# Fitting a nanobody to a universal stress protein

This site on a universal stress protein posed a problem of mixed chemistry. Its loops and helices placed aromatic and aliphatic side chains among charged ones, while a neighbouring strand offered backbone hydrogen bonds. A nanobody had to cover the greasy patches without leaving buried polar groups unpaired.

Target sequence: MYEHILVSSDGSDLAQAGVDHGLRLAKIHGSKVTAVTVTEPLGGQFAFASDLWSPSEGEIAAYDKNQAAIAKRILERIRQDAEATGVPIETIHVPWRTPANALVEIAEQCGCSLIVMSSHGRTGLSRAMLGSQTTQVVSTSKVPVLVVR

Starting nanobody: QVQLVETGGGLVQPGGSLRLSCTASGFTISKYRLRWVRQAPGKGLEWLSGIIVDNGIKTYADSVKGRFTISRDNAKNTLYLQMNSLQPDDTAVYFCAAEDGLWYYRNGQPTHRDYWGQGTQVTVSS

Predicted complex (target, then binder):
């Protein structure tokens, strides 16, 4: 049980609690881990709303470069944590997606048996929690989801 | 069998318009990142426009913004490119392409799962 654990992180301290918990579970169960970070489309939710808004080629290239650098930093930190814990790990960066859809799809494609993610439900920063990525993962995942506070 | 087929190319005068179609078979286009790319004679591939999987947001290269419009019809499993105000430097082979919506980097290496049409020629000549 839990042979392959997916952990997600956006690089925040709140997400790190989920990563830490997932790595500890993987150590206990002898699991392998896939660490996933998802970077959203340029413009985020505003890009979703407007046929009149379109980024330039140069804006897209600069955004992609910046997001790749951020993703690399996030995933390298997790790789180092997994190495220190003795947990086998691979890392995945999914660009230009919303987190919930990407996480569920990666879990299926990689054959993950558990998704571990943090919750943003701690304070007023969580206004988006009602349509939140965590809720969407829980309601659409085909595998168990562990939400870490 | 997965296939993309472009149609709608042809010869047009400067200032004219064309609408390209790209019909998919063997997969459902709404689950894929869709894009139009062109290759002018003696040039490399130039990305033109795309639709993001999750929400259908449309993106455009500066070179075609305001002149070209990407759209899709999920019921017909077809991607479109409406091209207006065509000029001679728009002359190229136009390709549609679809990436698995789960396009990602594994251990820093891109996954490769692209489907490409064979292209349709657009020629803008006076």
């Amino acid at each position: 049980m839990y042979e392959h654990i997916l952990v997600s992180s956006d690089g925040s301290d709140l997400a790190q609690a989920g990563v830490d918990h997932g790595l500890r579970l993987a150590k206990i169960h002898g699991s392998k881990v896939t660490a996933v970070t998802v970077t959203e489309p340029l413009g985020g939710q505003f890009a979703f709303a407007s046929d009149l808004w379109s980024p330039s080629e140069g804006e897209i290239a600069a955004y992609d470069k910046n997001q790749a650098a951020i993703a690399k930093r996030i995933l390298e930190r997790i790789r180092q944590d997994a190495e220190a814990t003795g947990v086998p790990i691979e890392t995945i960066h999914v660009p230009w997606r919303t987190p919930a859809n990407a996480l569920v799809e990666i879990a299926e494609q990689c054959g993950c048996s558990l998704i571990v993610m943090s919750s943003h439900g701690r304070t007023g920063l969580s206004r988006a929690m009602l349509g939140s990525q965590t809720t969407q993962v829980v309601s659409t995942s085909k595998v168990p989801v562990l939400v870490v506070r | 069998q997965v296939q993309l087929v472009e149609t709608g190319g042809g010869l047009v005068q400067p200032g004219g318009s064309l609408r390209l179609s790209c019909t998919a078979s063997g997969f459902t286009i709404s689950k894929y990142r869709l894009r139009w790319v062109r290759q002018a004679p003696g040039k490399g591939l130039e990305w033109l426009s795309g639709i993001i999987v999750d929400n259908g947001i449309k993106t455009y290269a500066d070179s075609v913004k305001g002149r070209f419009t990407i759209s899709r019809d999920n019921a017909k499993n077809t991607l479109y490119l409406q091209m207006n105000s065509l000029q001679p430097d728009d002359t190229a082979v136009y390709f549609c392409a679809a990436e698995d919506g789960l396009w990602y980097y594994r251990n820093g290496q891109p996954t490769h799962r692209d489907y490409w049409g064979q292209g349709t020629q657009v020629t803008v000549s006076s």

All structures and binding effects here were model predictions, and experiments might show otherwise. Numbering ran sequentially along each chain rather than by an antibody scheme. Every mutation was made in the nanobody, and each design was built on and compared with the baseline, meaning the best design so far.

## 1. T59H, Y105R, N107Y

Thr59 in CDR2 rested on target Pro55. In CDR3, Tyr105 and Asn107 paired through their backbones with target His93 and Thr91, and Asn107 also contacted target Arg79 and Glu90. The design ranked worse than the starting baseline. It could not be placed reliably, and no single mutation could be blamed.

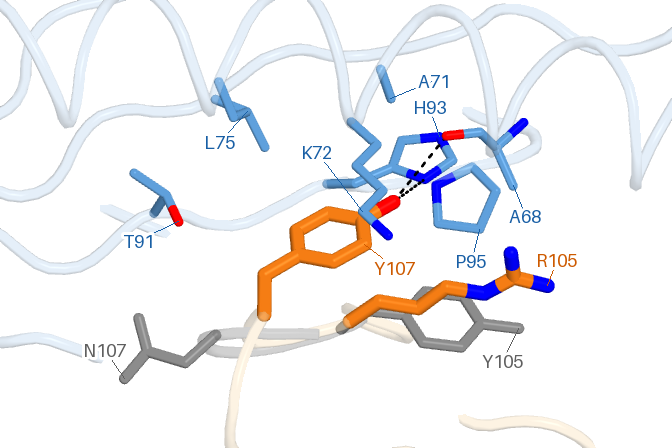
N107Y and Y105R near target Lys72, Thr91 and His93, with old side chains gray, new ones orange and target residues blue. In every panel, a dashed line is a polar contact in that particular model; the text counts only contacts that most of the models share.

## 2. D54Q

Asp54 in CDR2 formed a salt bridge with target Arg97 and hydrogen bonds with target Thr98 and Asn101. The predicted effect was negative. No dependable pose emerged, but glutamine, longer and uncharged, probably suited this polar cluster less well.

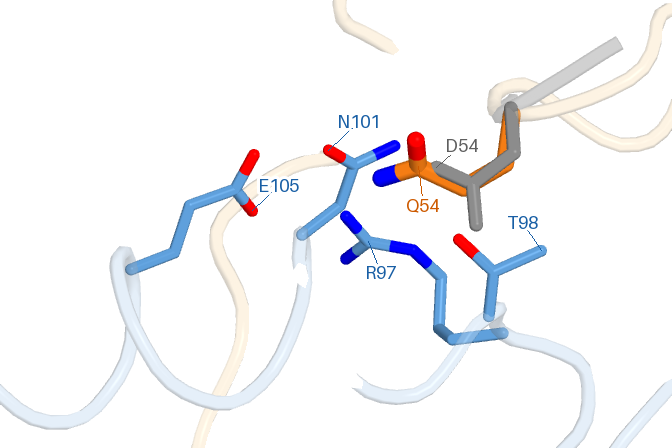
D54Q laid onto the earlier pose, beside target Arg97, Thr98 and Asn101.

## 3. N55I, Y104N, R106A

Asn55 in CDR2 touched target Phe48. In CDR3, Tyr104 covered target Ile92, Val94, Ile106 and Gln109, while Arg106 made a salt bridge with target Glu90. This design was expected to be a much weaker binder. Its placement was uncertain. Removing an aromatic ring and a charge pair may both have cost something, but the effects were not separable.

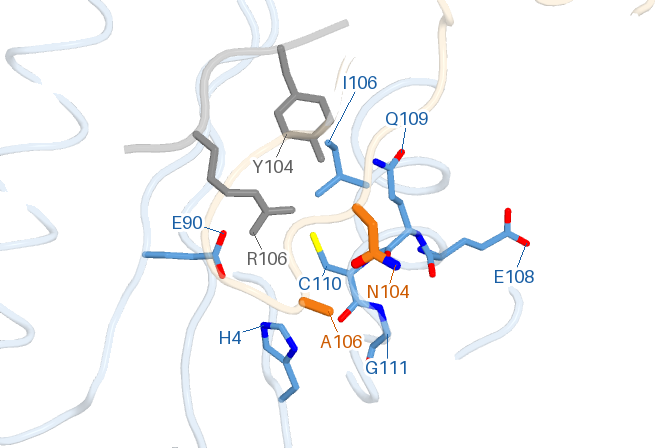
Y104N and R106A laid onto the earlier pose, near target Glu90, Ile106 and Gln109.

## 4. R33K, Y104T, Y105I

Arg33 in CDR1 lay against target Trp96, while CDR3's Tyr104 and Tyr105 met the target strand from Ile92 to Val94. The combination ranked worse. With no trustworthy pose, reduced coverage by the smaller side chains remained only a possible cause.

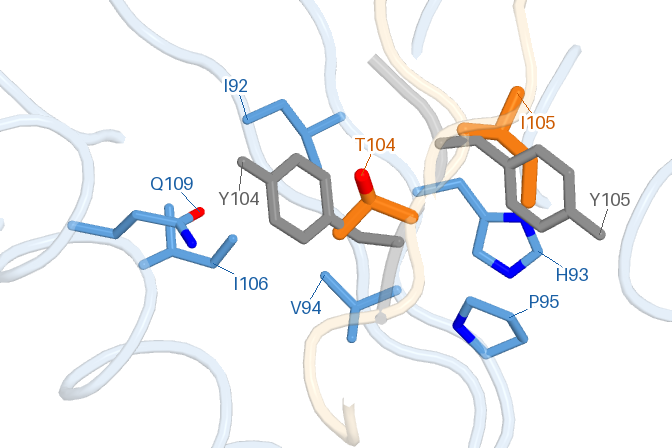
Y104T and Y105I with target Ile92, His93, Val94 and Ile106.

## 5. T59D

Binder Thr59 sat against Pro55 in a target loop. The predicted effect was strongly negative. The new contacts could not be assigned, though a carboxylate beside a nonpolar proline ring would plausibly lose water without gaining a partner.

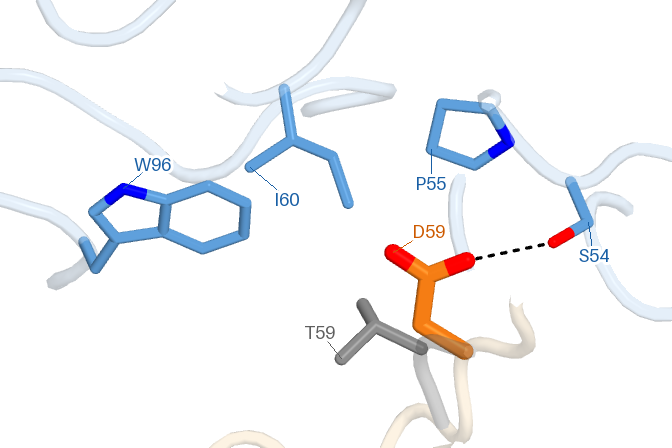
T59D near target Ser54, Pro55, Ile60 and Trp96.

## 6. D54T

Binder Asp54 engaged target Arg97, Thr98 and Asn101, including the Thr98 backbone. With threonine there, the design ranked far worse, leaving the starting nanobody as the baseline. Again the pose was unresolved. Taken with D54Q, this suggested that polarity alone could not replace aspartate's charge and shape.

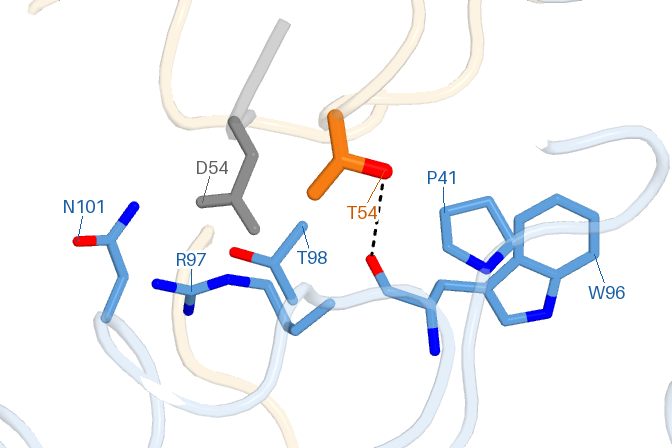
D54T beside target Arg97, Thr98 and Asn101.

## 7. N55Y

Asn55 in CDR2 leaned on Phe48 of a target helix. The mutant was expected to be a much stronger binder, and it became the baseline.

Tyr55 reached target Glu40, Pro41, Gly44, Trp96, Arg97 and Thr98, and hydrogen-bonded to the Arg97 backbone. The nanobody shifted, bringing its Lys31 to target Glu105 and taking its Trp103 off target Pro95. The large ring probably filled space that asparagine had left open.

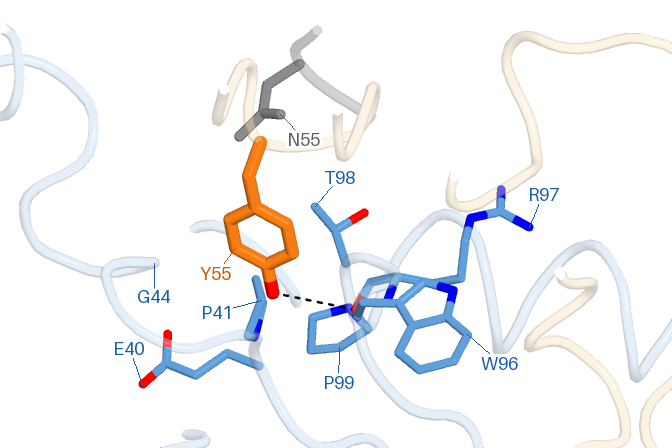
N55Y among target Glu40, Pro41, Trp96, Arg97 and Thr98.

## 8. D54N, T59S, L102F

Binder Asp54 still paired with target Arg97, binder Thr59 touched target Pro55 and Ile60, and Leu102 in CDR3 met target Glu105 and Ile106. The design ranked far worse.

Asn54 held no stable contact, Ser59 only grazed the target, and Phe102 kept leucine's partners while adding target Gln109. Loss of the salt bridge fitted the earlier results at position 54, although this design did not isolate it.

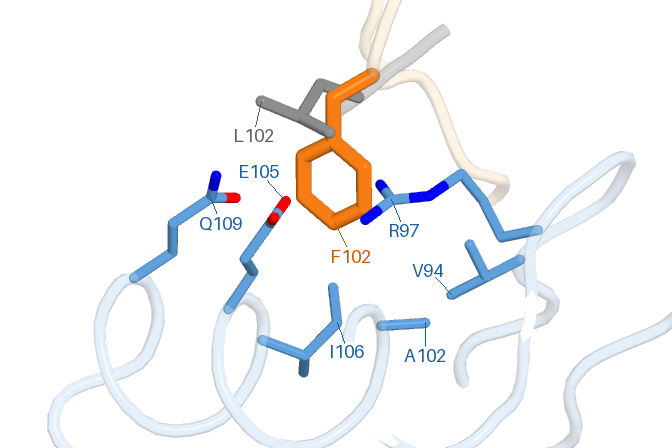
L102F near target Glu105, Ile106 and Gln109, with the old binder laid onto the new pose.

## 9. I52E, I57Y, W103Y

In CDR2, Ile52 touched target Pro41 and Trp96, and Ile57 touched target Pro41 and Gly43. Trp103 in CDR3 rested on target Ile92 and Gln109. The predicted effect was positive, and all three mutations joined N55Y in the baseline.

In a shifted pose, Glu52 stayed on target Trp96, and Tyr57 met target Ala47, Phe48 and Trp96. Tyr103 lay against target Pro95 and paired backbones with target His93. Binder Tyr55 moved from target Pro41 to Phe48, and binder Arg33 lost a salt bridge to target Asp64. Aromatic packing and strand pairing may have outweighed the losses, but credit belonged to the set.

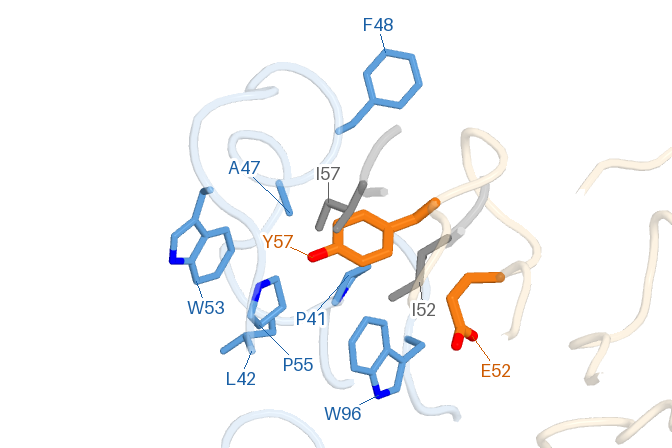
I57Y and I52E with target Pro41, Ala47, Phe48 and Trp96.

## 10. Y55N

Binder Tyr55 now contacted target Phe48 and Thr98. Restoring asparagine was expected to give a much weaker binder. Asn55 found no lasting partner, the pose moved, and binder Tyr103 lost its backbone pairing with target His93. The ring appeared to matter in this arrangement too.

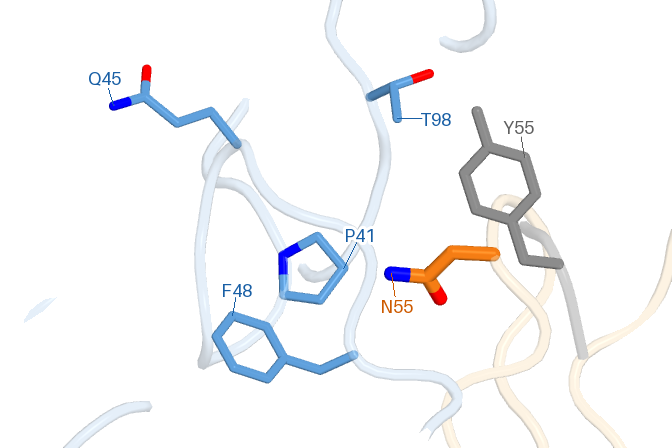
Y55N near target Pro41, Gln45, Phe48 and Thr98.

## 11. R33M

Arg33 in CDR1 pressed against target Trp96. The mutant ranked far worse. Met33 still touched that tryptophan, so the local contact did not explain the result. The nanobody shifted, however, and its Leu102 left target Ile92 and Val94, suggesting that arginine helped set the overall orientation.

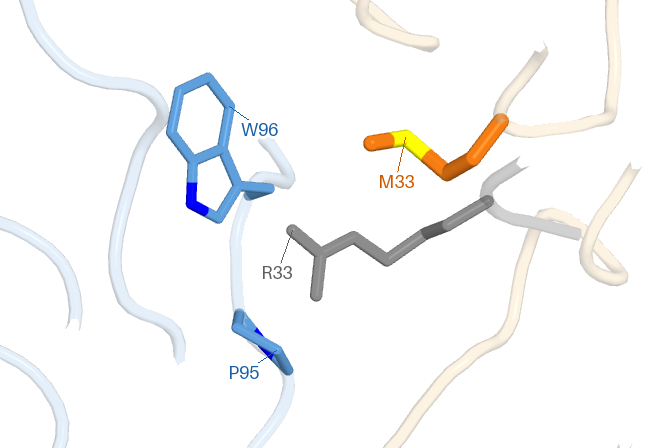
R33M beside target Pro95 and Trp96.

## 12. Y55D

The baseline's Tyr55 lay against target Phe48 and Thr98. For aspartate, the predicted effect was strongly negative. Asp55 only brushed target Ala47 and Thr98, and in the altered pose binder Arg33 left target Trp96. A short, charged side chain was probably a poor substitute beside a phenyl ring.

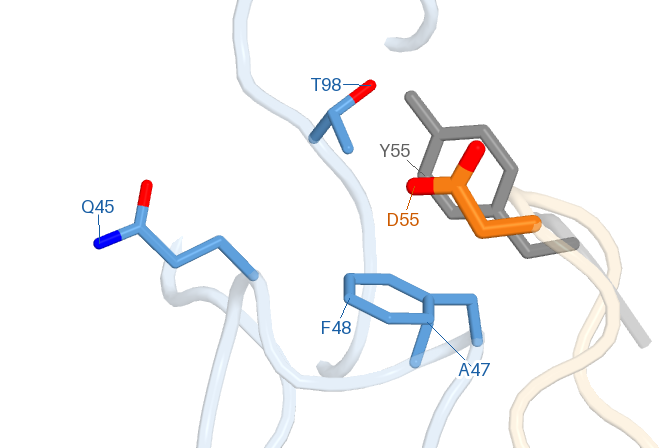
Y55D with target Gln45, Ala47, Phe48 and Thr98.

## 13. Y55T

Threonine replaced binder Tyr55, the neighbour of target Phe48 and Thr98. This design ranked far worse. Thr55 still reached Phe48, but the pose changed and CDR3 lost contacts along target Ile92, His93 and Val94. Merely touching Phe48 seemed insufficient without tyrosine's bulk.

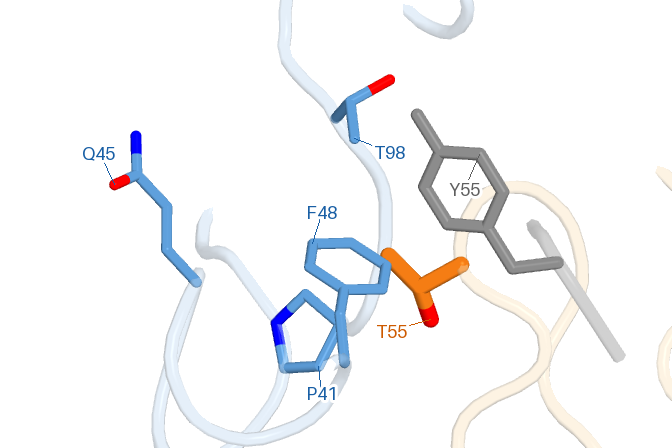
Y55T beside target Pro41, Gln45, Phe48 and Thr98.

## 14. R33D

This mutation reversed the charge of binder Arg33, which rested on target Trp96. The result was expected to be a much weaker binder. Asp33 made no persistent contact, and binder Glu52 and Thr59 also left Trp96 as the pose moved. Together with R33M, this pointed to a need for arginine's reach and its charged, planar tip.

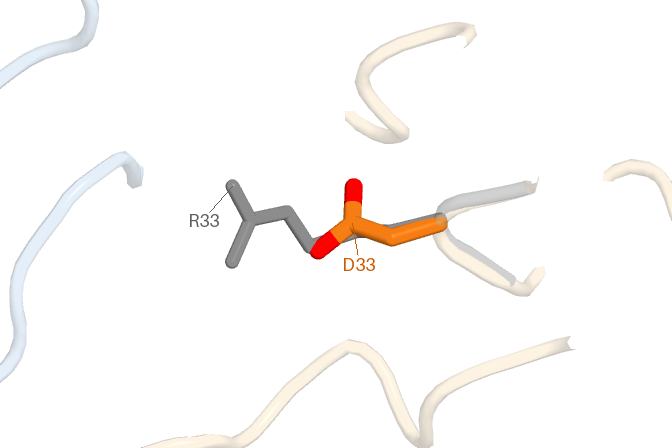
R33D with the old binder laid onto the new pose and no target residue close enough to draw.

## 15. Y104R

Tyr104 in CDR3 lay over Glu90 and Ile92 of the target strand. The predicted effect was strongly positive, and Y104R entered the baseline. Arg104 kept the Ile92 contact and formed a salt bridge with Glu90. Arginine probably suited both neighbours, offering a hydrocarbon stem to the isoleucine and a positive charge to the glutamate.

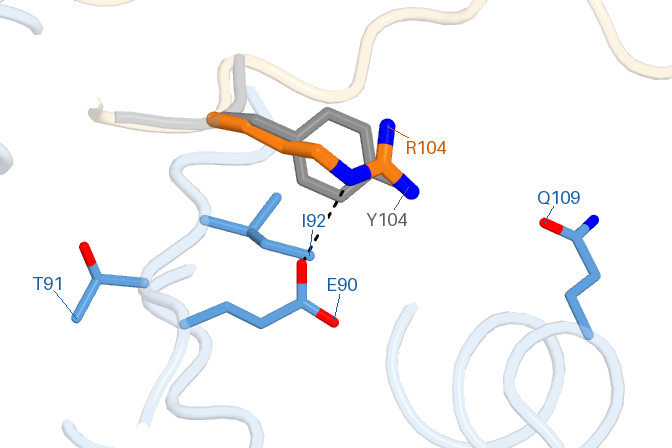
Y104R with target Glu90, Thr91, Ile92 and Gln109.

## 16. R33P, Y57L, R104F

Binder Arg33 touched target Trp96, binder Tyr57 covered target Ala47, Phe48 and Trp96, and binder Arg104 engaged target Glu90 and Ile92. The design ranked far worse, and the baseline stood.

In a shifted pose, Pro33 had no consistent partner and Leu57 missed target Phe48. Phe104 met target Ile92, Val94, Ile106 and Gln109 but could form no salt bridge. Any of these losses may have contributed.

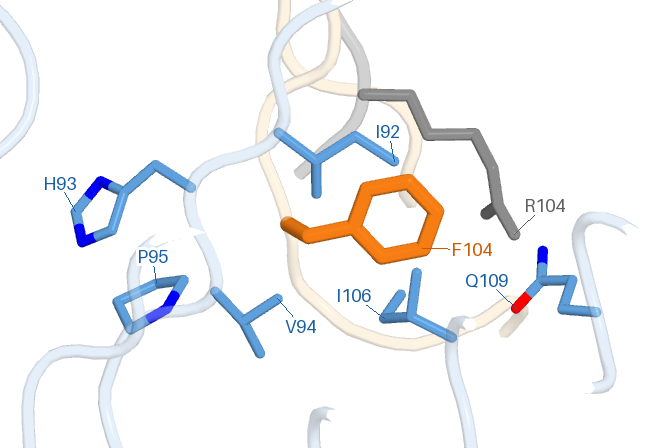
R104F near target Ile92, Val94, Ile106 and Gln109, with the old binder laid onto the new pose.

## The resulting nanobody

Design 15 was the best overall, carrying I52E, N55Y, I57Y, W103Y and Y104R. It ranked far better than the start, and its interface was predicted with confidence.

Final sequence: QVQLVETGGGLVQPGGSLRLSCTASGFTISKYRLRWVRQAPGKGLEWLSGIEVDYGYKTYADSVKGRFTISRDNAKNTLYLQMNSLQPDDTAVYFCAAEDGLYRYRNGQPTHRDYWGQGTQVTVSS

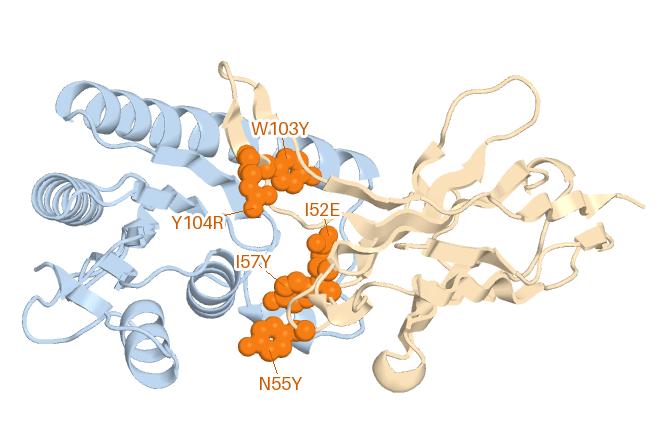
The whole final complex, with the target pale blue, the binder pale orange and side chains that differ from the start as orange spheres.

## What this target wanted from a binder

Around the target loop from Trp96 to Thr98, the predictions favored binder Arg33 against the tryptophan and binder Asp54 as a short, charged partner for target Arg97, Thr98 and Asn101. They also favored tyrosine at binder position 55, which ended beside target Phe48. Binder Glu52, Tyr57 and Tyr103 were supported only as a group.

Along the target strand, the preferred CDR3 paired the backbones of Tyr103 and Tyr105 with target His93 and Thr91, and laid Leu102 over target Ile92, Val94 and Ile106. Arginine at binder position 104 complemented target Glu90.

The predictions disfavored the neutral replacements tried for binder Asp54, small polar or acidic residues at 55, aspartate at 59, and methionine or aspartate at 33. Several of these mutations also displaced distant CDR3 contacts, so keeping a local contact was no guarantee of keeping the modelled interface.